Scientist: How does a nanobody grip a surface where greasy valines and a proline lie among charged glutamates? That is the problem at this helix-and-strand site on acylphosphatase from Caldivirga maquilingensis.

The target is: MGSGVRVRVIVKGIVQGVGFRSFIRRHATALGLTGYVRNLPDGESVEIVVSGPEDRVNELIKLAKRGPPAAVVDSVEVEPYEGVEDFTGFSVRYD

The starting nanobody is: EVQLVESGGGVVQPGGSLRLSCAASGFTISSYNMYWYRQAAGIERELIASILKDGGTRYVDSVKGRFTISRDNSENTMYLQMNSLRAEDTGLYYCAKFEQREDSSTGGVIFIGYWGQGTLVTVSS

Structure prediction before any mutation:
């Protein structure tokens, strides 16, 4: 376990329009993680790109699997993230 | 026990070539996506190349066309052939694999990384 990992997490289900991105941003910020969360164009997925200590990243993944009360999470897939962007905090992105 | 051991690093001149090896034990490399990372002094580890279970390969732009990832399943070993080396390629090179585990009692998802100790590549003018 290194001091930090950078991963992309894809969450599928009823996860858009249910407060999912706000939920993730609040918890990622509380965990001291950096990155972003955004809705994907398919209407059924949320992308989380997150950097930080592996144990804290795993805590965020656990929270993402549960989701906020209105969400129905069908699947969570995690892979290493190839990007090199330096993140200064954790944000919601709309692109 | 999962272990990854990198080798093949050394000192080369710009334009030179090296071949790195990642000997794996405790798992079958063809059953997992496998990755090469590098770390220059003062910088986070950077993913540079991957070889997927199905044999597909991916590279970051800075190494594309110069580096080739491959594996020999009979030797349970992954390789990185590095050509046209540049000063900016200097760094510690790691191989890695990852697992996504489910906690059967909760259905939770855990992401686990396994890393080697690294092999040093120095490209000196």
């Amino acid at each position: 376990m290194g001091s930090g990992v950078r991963v992309r997490v894809i969450v599928k289900g009823i996860v858009q329009g249910v407060g999912f991105r706000s939920f993730i941003r609040r918890h990622a910020t509380a965990l001291g993680l950096t990155g972003y969360v955004r809705n994907l164009p398919d209407g059924e997925s949320v992308e989380i790109v997150v950097s930080g200590p592996e144990d804290r990243v795993n805590e965020l993944i656990k929270l993402a699997k549960r989701g906020p009360p209105a969400a129905v999470v069908d699947s969570v897939e995690v892979e290493p993230y190839e990007g090199v962007e330096d993140f200064t905090g954790f944000s919601v992105r709309y692109d | 026990e999962v272990q990854l051991v990198e080798s093949g690093g050394g000192v080369v001149q710009p334009g030179g070539s090296l071949r790195l090896s990642c000997a794996a034990s405790g798992f079958t490399i063809s059953s997992y996506n496998m990755y090469w990372y590098r770390q220059a002094a003062g910088i986070e580890r950077e993913l540079i190349a991957s070889i997927l279970k199905d044999g597909g390969t991916r590279y970051v732009d800075s190494v594309k066309g110069r580096f080739t990832i491959s594996r020999d399943n009979s030797e349970n070993t992954m390789y990185l052939q590095m050509n046209s080396l540049r000063a900016e390629d200097t760094g510690l090179y790691y191989c890695a694999k990852f697992e996504q585990r489910e906690d059967s009692s909760t259905g939770g998802v855990i992401f686990i990384g396994y890393w080697g100790q690294g092999t040093l590549v120095t490209v000196s003018s």

Colleague: It has to cover the nonpolar groups while leaving the polar ones with water or a partner. All structures and binding changes here are computed predictions, unconfirmed by measurement. Numbering is sequential along each chain, with no antibody scheme.

In the binder's CDR3, Phe111 lies against target Val7, Val78, Glu79 and Pro80, and Val109 against target Ile61, Lys65 and Val76. Binder Gln100 and Gly113 supply hydrogen bonds. Binder Tyr35 and Phe98 meet target Pro80, binder Leu47 and Arg58 meet target Glu82, and binder Glu46 rests on target Val84. Each mutant is made from and compared with the template, the best design so far.

Scientist: What's the binding verdict on p.Ile112Gln?

Colleague: Unfavorable: weaker predicted binding. Ile112 in CDR3 only grazes target Glu54, and the glutamine mutant has no reliable placement. So slight a contact doesn't explain the loss.

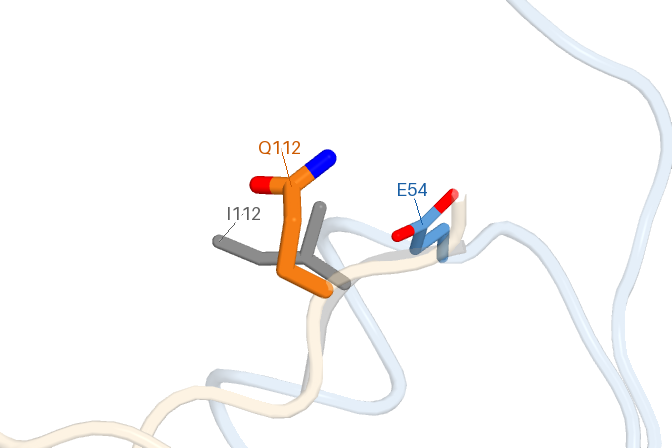
The p.Ile112Gln swap near target Glu54, with the old side chain gray, the new one orange and the target blue. In every panel, a dashed line is a polar contact in that particular model; the text follows the consensus of the predictions, so the two can differ.

Scientist: Would p.Gln100Phe likely compromise the binder's hold on the target?

Colleague: Yes, severely, by prediction. Gln100 in CDR3 hydrogen-bonds to the backbone of target Val76 and Val78, along a strand. The mutant's position is uncertain, but a phenyl ring cannot make those bonds, which probably accounts for the loss.

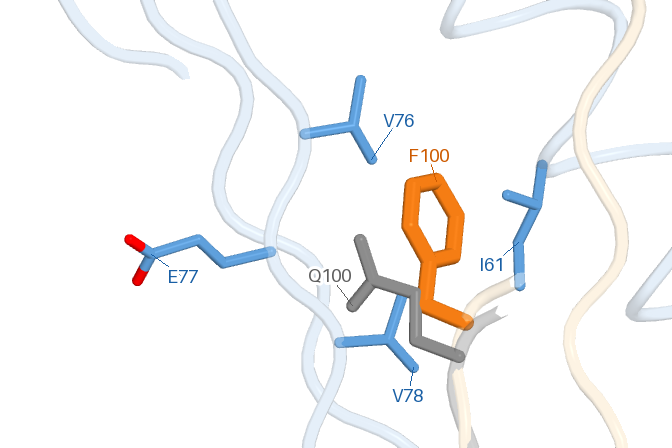
The p.Gln100Phe swap with target Ile61, Val76, Glu77 and Val78.

Scientist: Give me a call on p.Phe111Ser: keep, cut, or indifferent?

Colleague: Cut; predicted binding worsens greatly. Binder Phe111 covers a largely nonpolar patch, while its backbone hydrogen-bonds to target Asn58. No dependable complex emerges with serine, which could offer the same backbone but would presumably leave that patch bare.

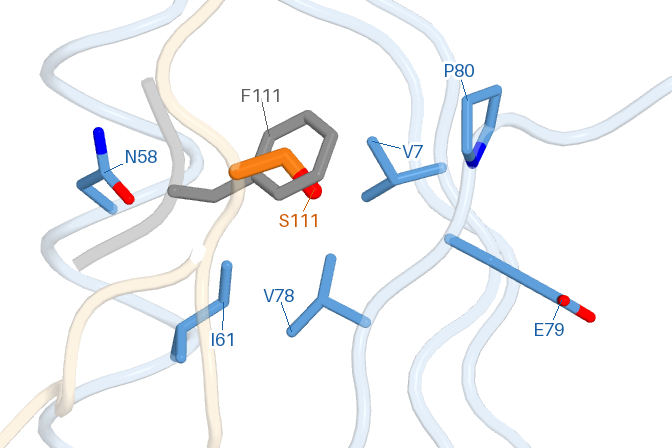
The p.Phe111Ser mutant laid onto the template's pose, with target Val7, Asn58, Val78 and Pro80.

Scientist: What's the verdict on p.Arg58Lys/p.Phe111Tyr?

Colleague: Unfavorable: binding is expected to weaken. Binder Arg58, in CDR2, forms a salt bridge with target Glu82. Lysine keeps the charge but has less scope for hydrogen bonding, and tyrosine brings a hydroxyl toward the target's valines. The new contacts are unclear, and either swap could be responsible.

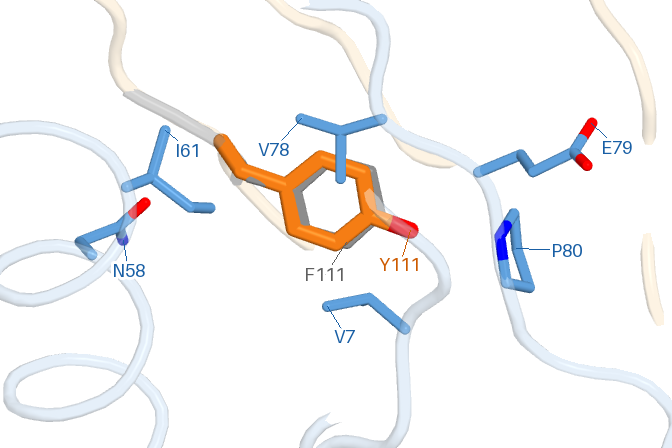
The p.Phe111Tyr swap with target Val7, Asn58, Val78 and Pro80.

Scientist: Would p.Phe111Lys likely loosen the hold?

Colleague: Yes, the modelled hold is far weaker, with no settled binding arrangement. Lysine replaces a flat ring with a flexible, charged chain, and burying that charge against target Val7 and Val78 would probably be costly.

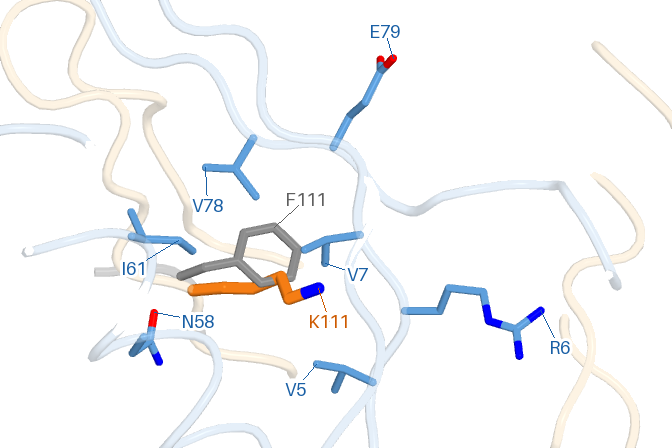
The p.Phe111Lys mutant laid onto the template's pose, with target Val5, Val7, Ile61 and Val78.

Scientist: Keep, cut, or indifferent on p.Gln100Tyr/p.Phe111Tyr?

Colleague: Cut; computed binding falls steeply, so the starting design remains the template. The binder gives up the amide that bonds to the target strand and adds a hydroxyl to its packing ring. The mutant can't be placed with confidence. The result echoes the earlier aromatic swap at binder position 100, though the two effects aren't separated here.

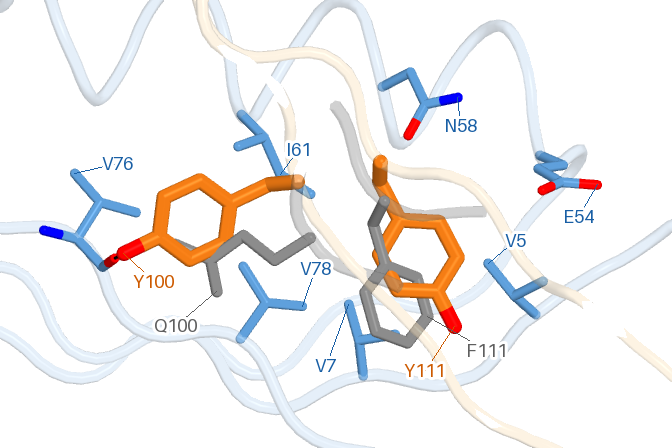
The p.Gln100Tyr/p.Phe111Tyr swaps with target Val7, Asn58, Val76 and Val78.

Scientist: What's the binding verdict on p.Gly113Ser?

Colleague: Favorable: stronger predicted binding, and this becomes the template. Gly113 in CDR3 bonds through its backbone to Glu54 on a target helix. Serine retains that bond and adds one from its hydroxyl, a good partner for a carboxylate and a plausible source of the gain. Packing also shifts: binder Phe111 gains target Val5 and leaves Pro80, while binder Val109 loses target Lys65.

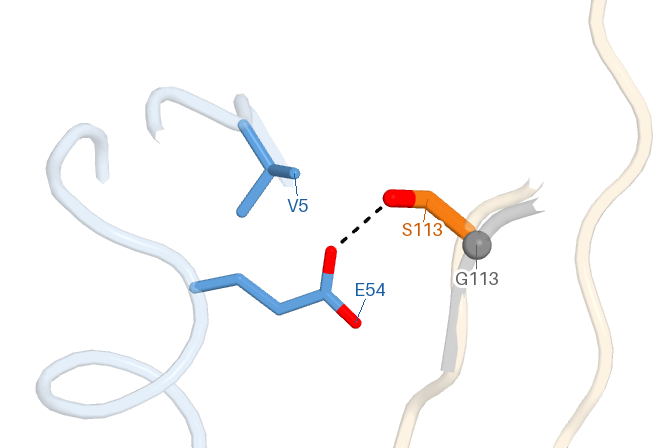
The p.Gly113Ser swap with target Val5 and Glu54.

Scientist: Would p.Tyr32Ser likely compromise the hold?

Colleague: Unlikely; the predicted hold stays about the same. Neither residue at this CDR1 position makes lasting contact with the target, which may be why the ring is dispensable. The template keeps Tyr32.

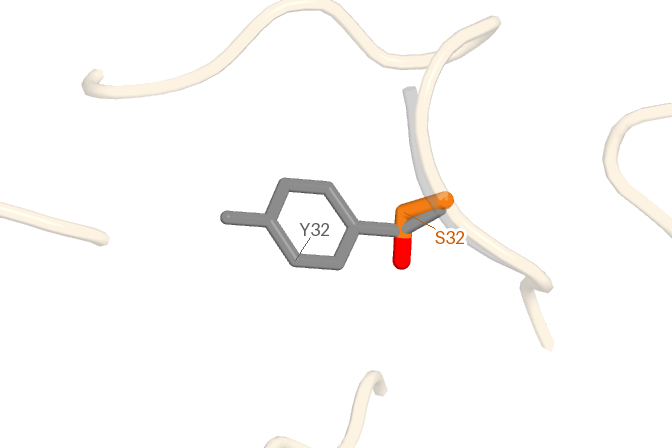
The p.Tyr32Ser swap, with no target residue near enough to draw.

Scientist: Give me a call on p.Tyr35Ile.

Colleague: Cut; expected binding is much worse. Tyr35 in CDR1 rests against target Pro80, and aromatic faces pair well with proline rings. Branched isoleucine probably can't reproduce that fit, although the mutant's own contacts are uncertain.

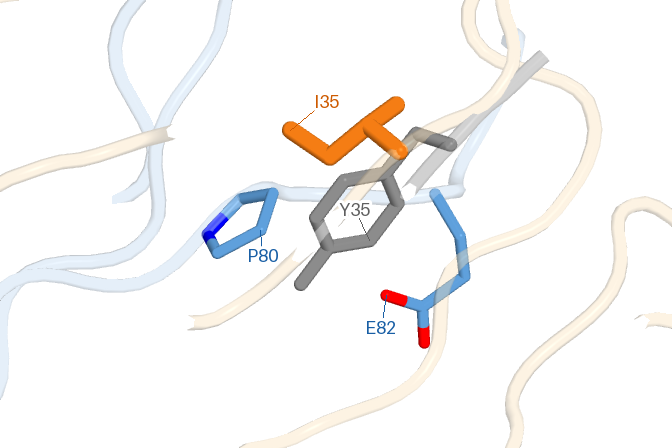
The p.Tyr35Ile swap with target Pro80 and Glu82.

Scientist: And the verdict on p.Arg58Tyr?

Colleague: Unfavorable: far weaker computed binding, without a trustworthy docked position. Neutral tyrosine cannot replace the salt bridge from binder Arg58 to target Glu82, suggesting that positive charge matters here.

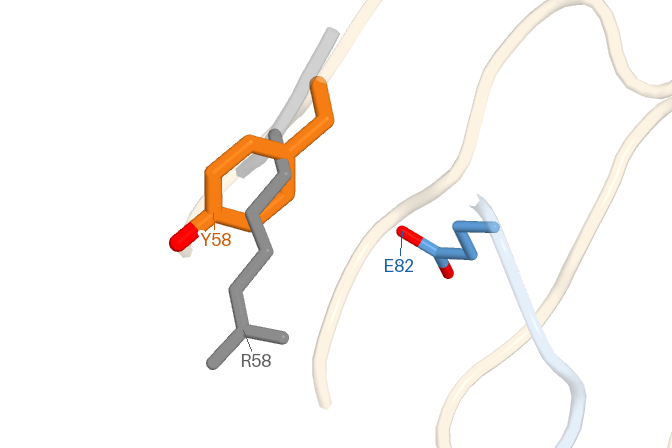
The p.Arg58Tyr swap with target Glu82.

Scientist: Would p.Phe98Ile likely weaken the grip?

Colleague: Yes, a large loss is predicted. Phe98 in CDR3 also leans on target Pro80, and the isoleucine mutant finds no convincing fit. As with binder Tyr35, being hydrophobic seems insufficient; the ring's shape or reach may be what counts.

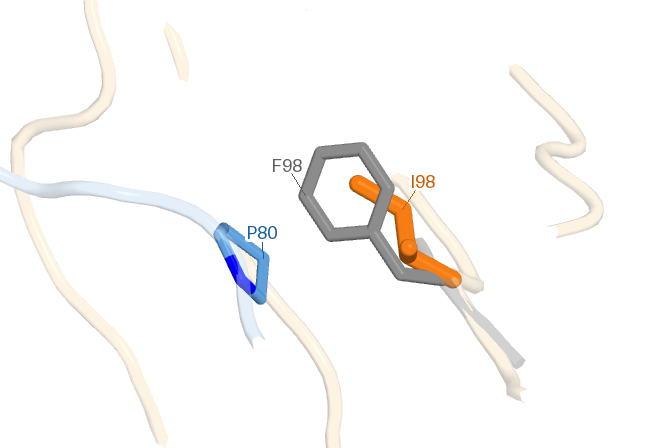
The p.Phe98Ile swap with target Pro80.

Scientist: Your call on p.Ile110His: keep, cut, or indifferent?

Colleague: Cut; modelled binding worsens. Isoleucine and histidine at this CDR3 position both just brush target Asn58, so the contacts leave the decline unexplained.

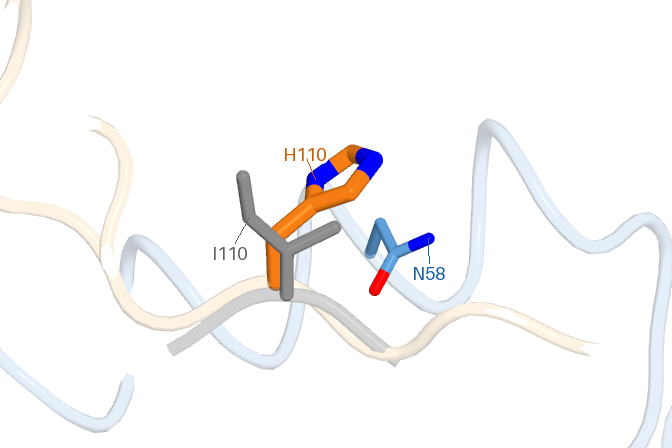
The p.Ile110His swap with target Asn58.

Scientist: What's the binding verdict on p.Ile112Phe/p.Ser113Gly?

Colleague: Unfavorable: much weaker predicted binding. Returning binder position 113 to glycine removes the hydroxyl that bonds to target Glu54, while phenylalanine adds bulk where isoleucine only skims that glutamate. The resulting geometry is unresolved, and both swaps may contribute.

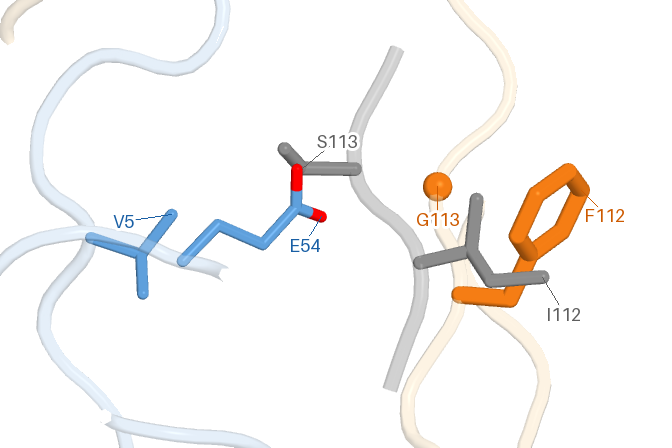
The p.Ile112Phe/p.Ser113Gly swaps with target Val5 and Glu54.

Scientist: Would p.Ser113Arg likely compromise the hold?

Colleague: Yes, the computed hold deteriorates sharply. Arginine might look like a natural partner for target Glu54, yet no credible arrangement appears. Serine bonds to that glutamate at close range, so a long side chain may simply lack room, whatever its charge.

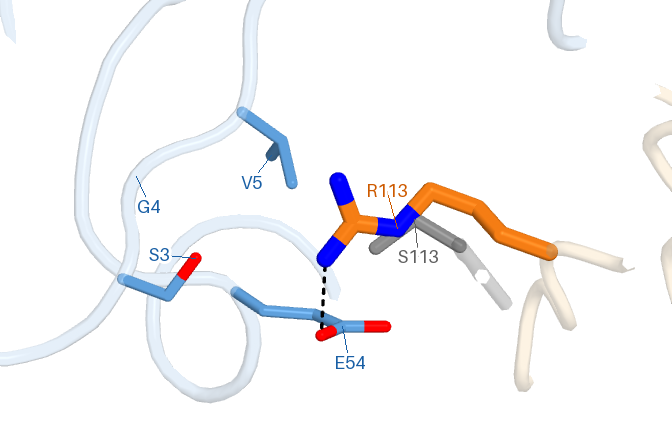
The p.Ser113Arg swap with target Ser3, Gly4, Val5 and Glu54.

Scientist: Keep, cut, or indifferent on p.Phe111Leu?

Colleague: Cut; predicted binding is far poorer. In this template, binder Phe111 nestles against target Val5, Val7 and Val78. Leucine is also greasy, but its mutant has no well-defined placement. Together with serine and lysine, this suggests that the patch needs a broad aromatic surface.

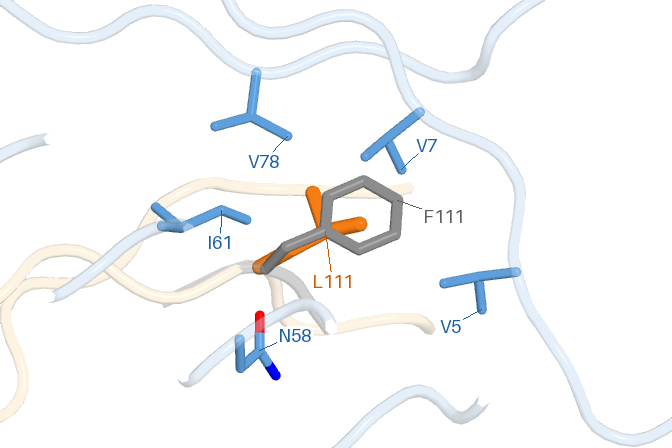
The p.Phe111Leu swap with target Val5, Val7, Asn58, Ile61 and Val78.

Scientist: What's the verdict on p.Phe98Trp/p.Ser113Leu?

Colleague: Unfavorable: weaker modelled binding. Binder Trp98 retains target Pro80 and reaches Val7. Binder Ile110 now presses against target Asn58 and Lys62, and binder Phe111 against target Glu54. However, binder Leu113 loses serine's backbone and side-chain bonds to Glu54, hardly meeting it or target Val5. The lost bonds may outweigh the added packing, but tryptophan's own effect remains unknown.

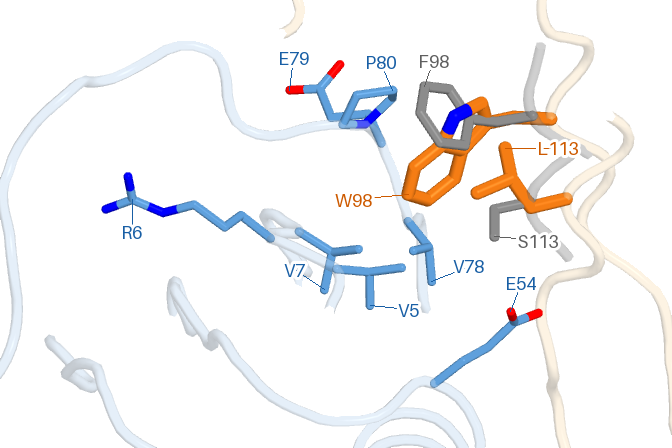
The p.Phe98Trp/p.Ser113Leu swaps with target Val5, Val7, Glu54 and Pro80.

Scientist: Would p.Gly56Thr/p.Gly107Lys likely compromise the hold?

Colleague: Unlikely; the hold is predicted to tighten, and both swaps enter the template. Position 56 in CDR2 has no persistent target contact before or after, and position 107 in CDR3 stays at the fringe of target Lys65. The contacts don't explain the gain. Replacing glycines might restrain the loops, but that is conjecture, and neither swap can be credited alone.

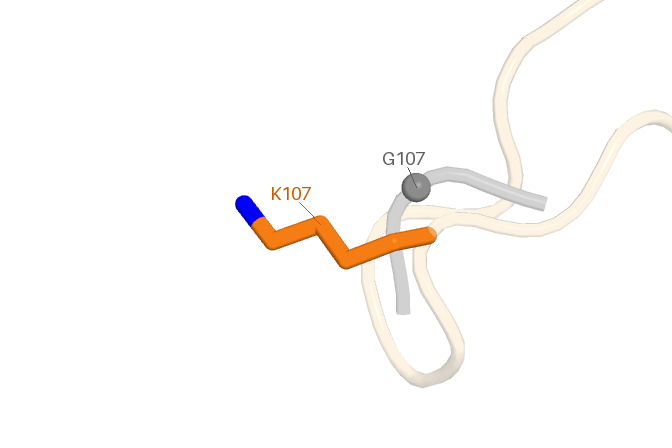
The p.Gly107Lys swap, with no target residue near enough to draw.

Scientist: Give me a call on p.Leu52Lys: keep, cut, or indifferent?

Colleague: Keep; predicted binding improves, making this the template. Leu52 in CDR2 has no stable target partner, whereas lysine forms a salt bridge with target Glu82. Binder Ser50 also gains a hydrogen bond to that glutamate, while binder Tyr94 loses its contact with target Met1. Surrounding the carboxylate with positive charge and hydrogen-bond donors probably drives the gain.

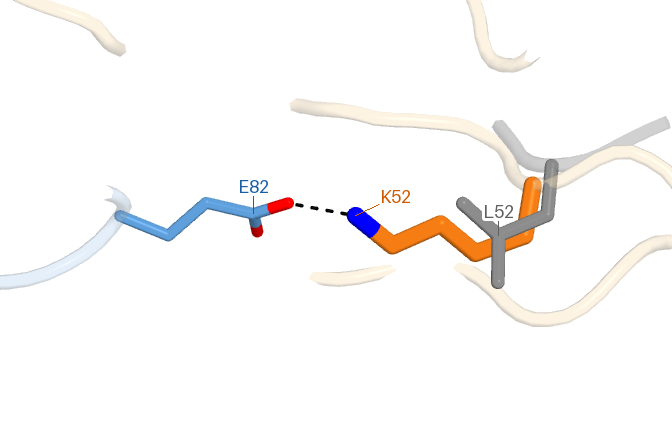
The p.Leu52Lys swap with target Glu82.

Scientist: Which design comes out best overall?

Colleague: The one carrying p.Leu52Lys/p.Gly56Thr/p.Gly107Lys/p.Gly113Ser. It is predicted to bind far better than the start, and its interface is modelled with confidence.

Its sequence is: EVQLVESGGGVVQPGGSLRLSCAASGFTISSYNMYWYRQAAGIERELIASIKKDGTTRYVDSVKGRFTISRDNSENTMYLQMNSLRAEDTGLYYCAKFEQREDSSTKGVIFISYWGQGTLVTVSS

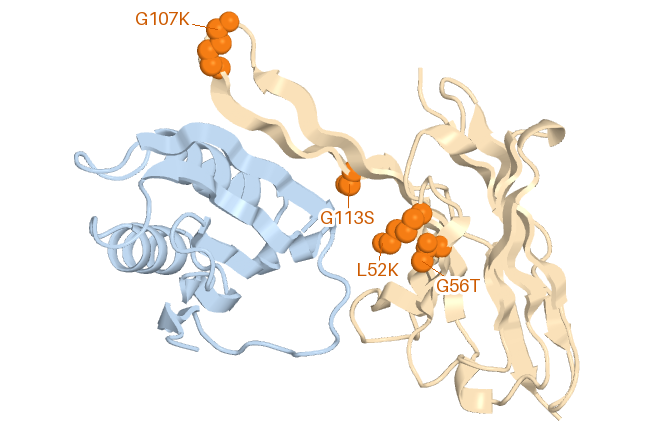
The whole final complex, with the target pale blue, the binder pale orange and the side chains that differ from the start as orange spheres.

Scientist: So what does this target want from a binder?

Colleague: On the nonpolar surfaces, the predictions favor aromatic rings: binder Phe111 over target Val5, Val7 and Val78, and binder Tyr35 and Phe98 against target Pro80. Binder Val109 and Leu47 add packing, though no swap tests them.

For the polar groups, they favor partners of suitable length. Binder Gln100 offers an amide to the backbone of target Val76 and Val78, and binder Ser113 offers a small hydroxyl to target Glu54. Binder Lys52 and Arg58, helped by Ser50, gather around target Glu82.

They argue against trading those interface rings for aliphatic or polar side chains, putting aromatics at binder positions 58 or 100, or crowding position 113. Binder Ile110 and Ile112 are also best retained, since even their light contacts don't make them free to change.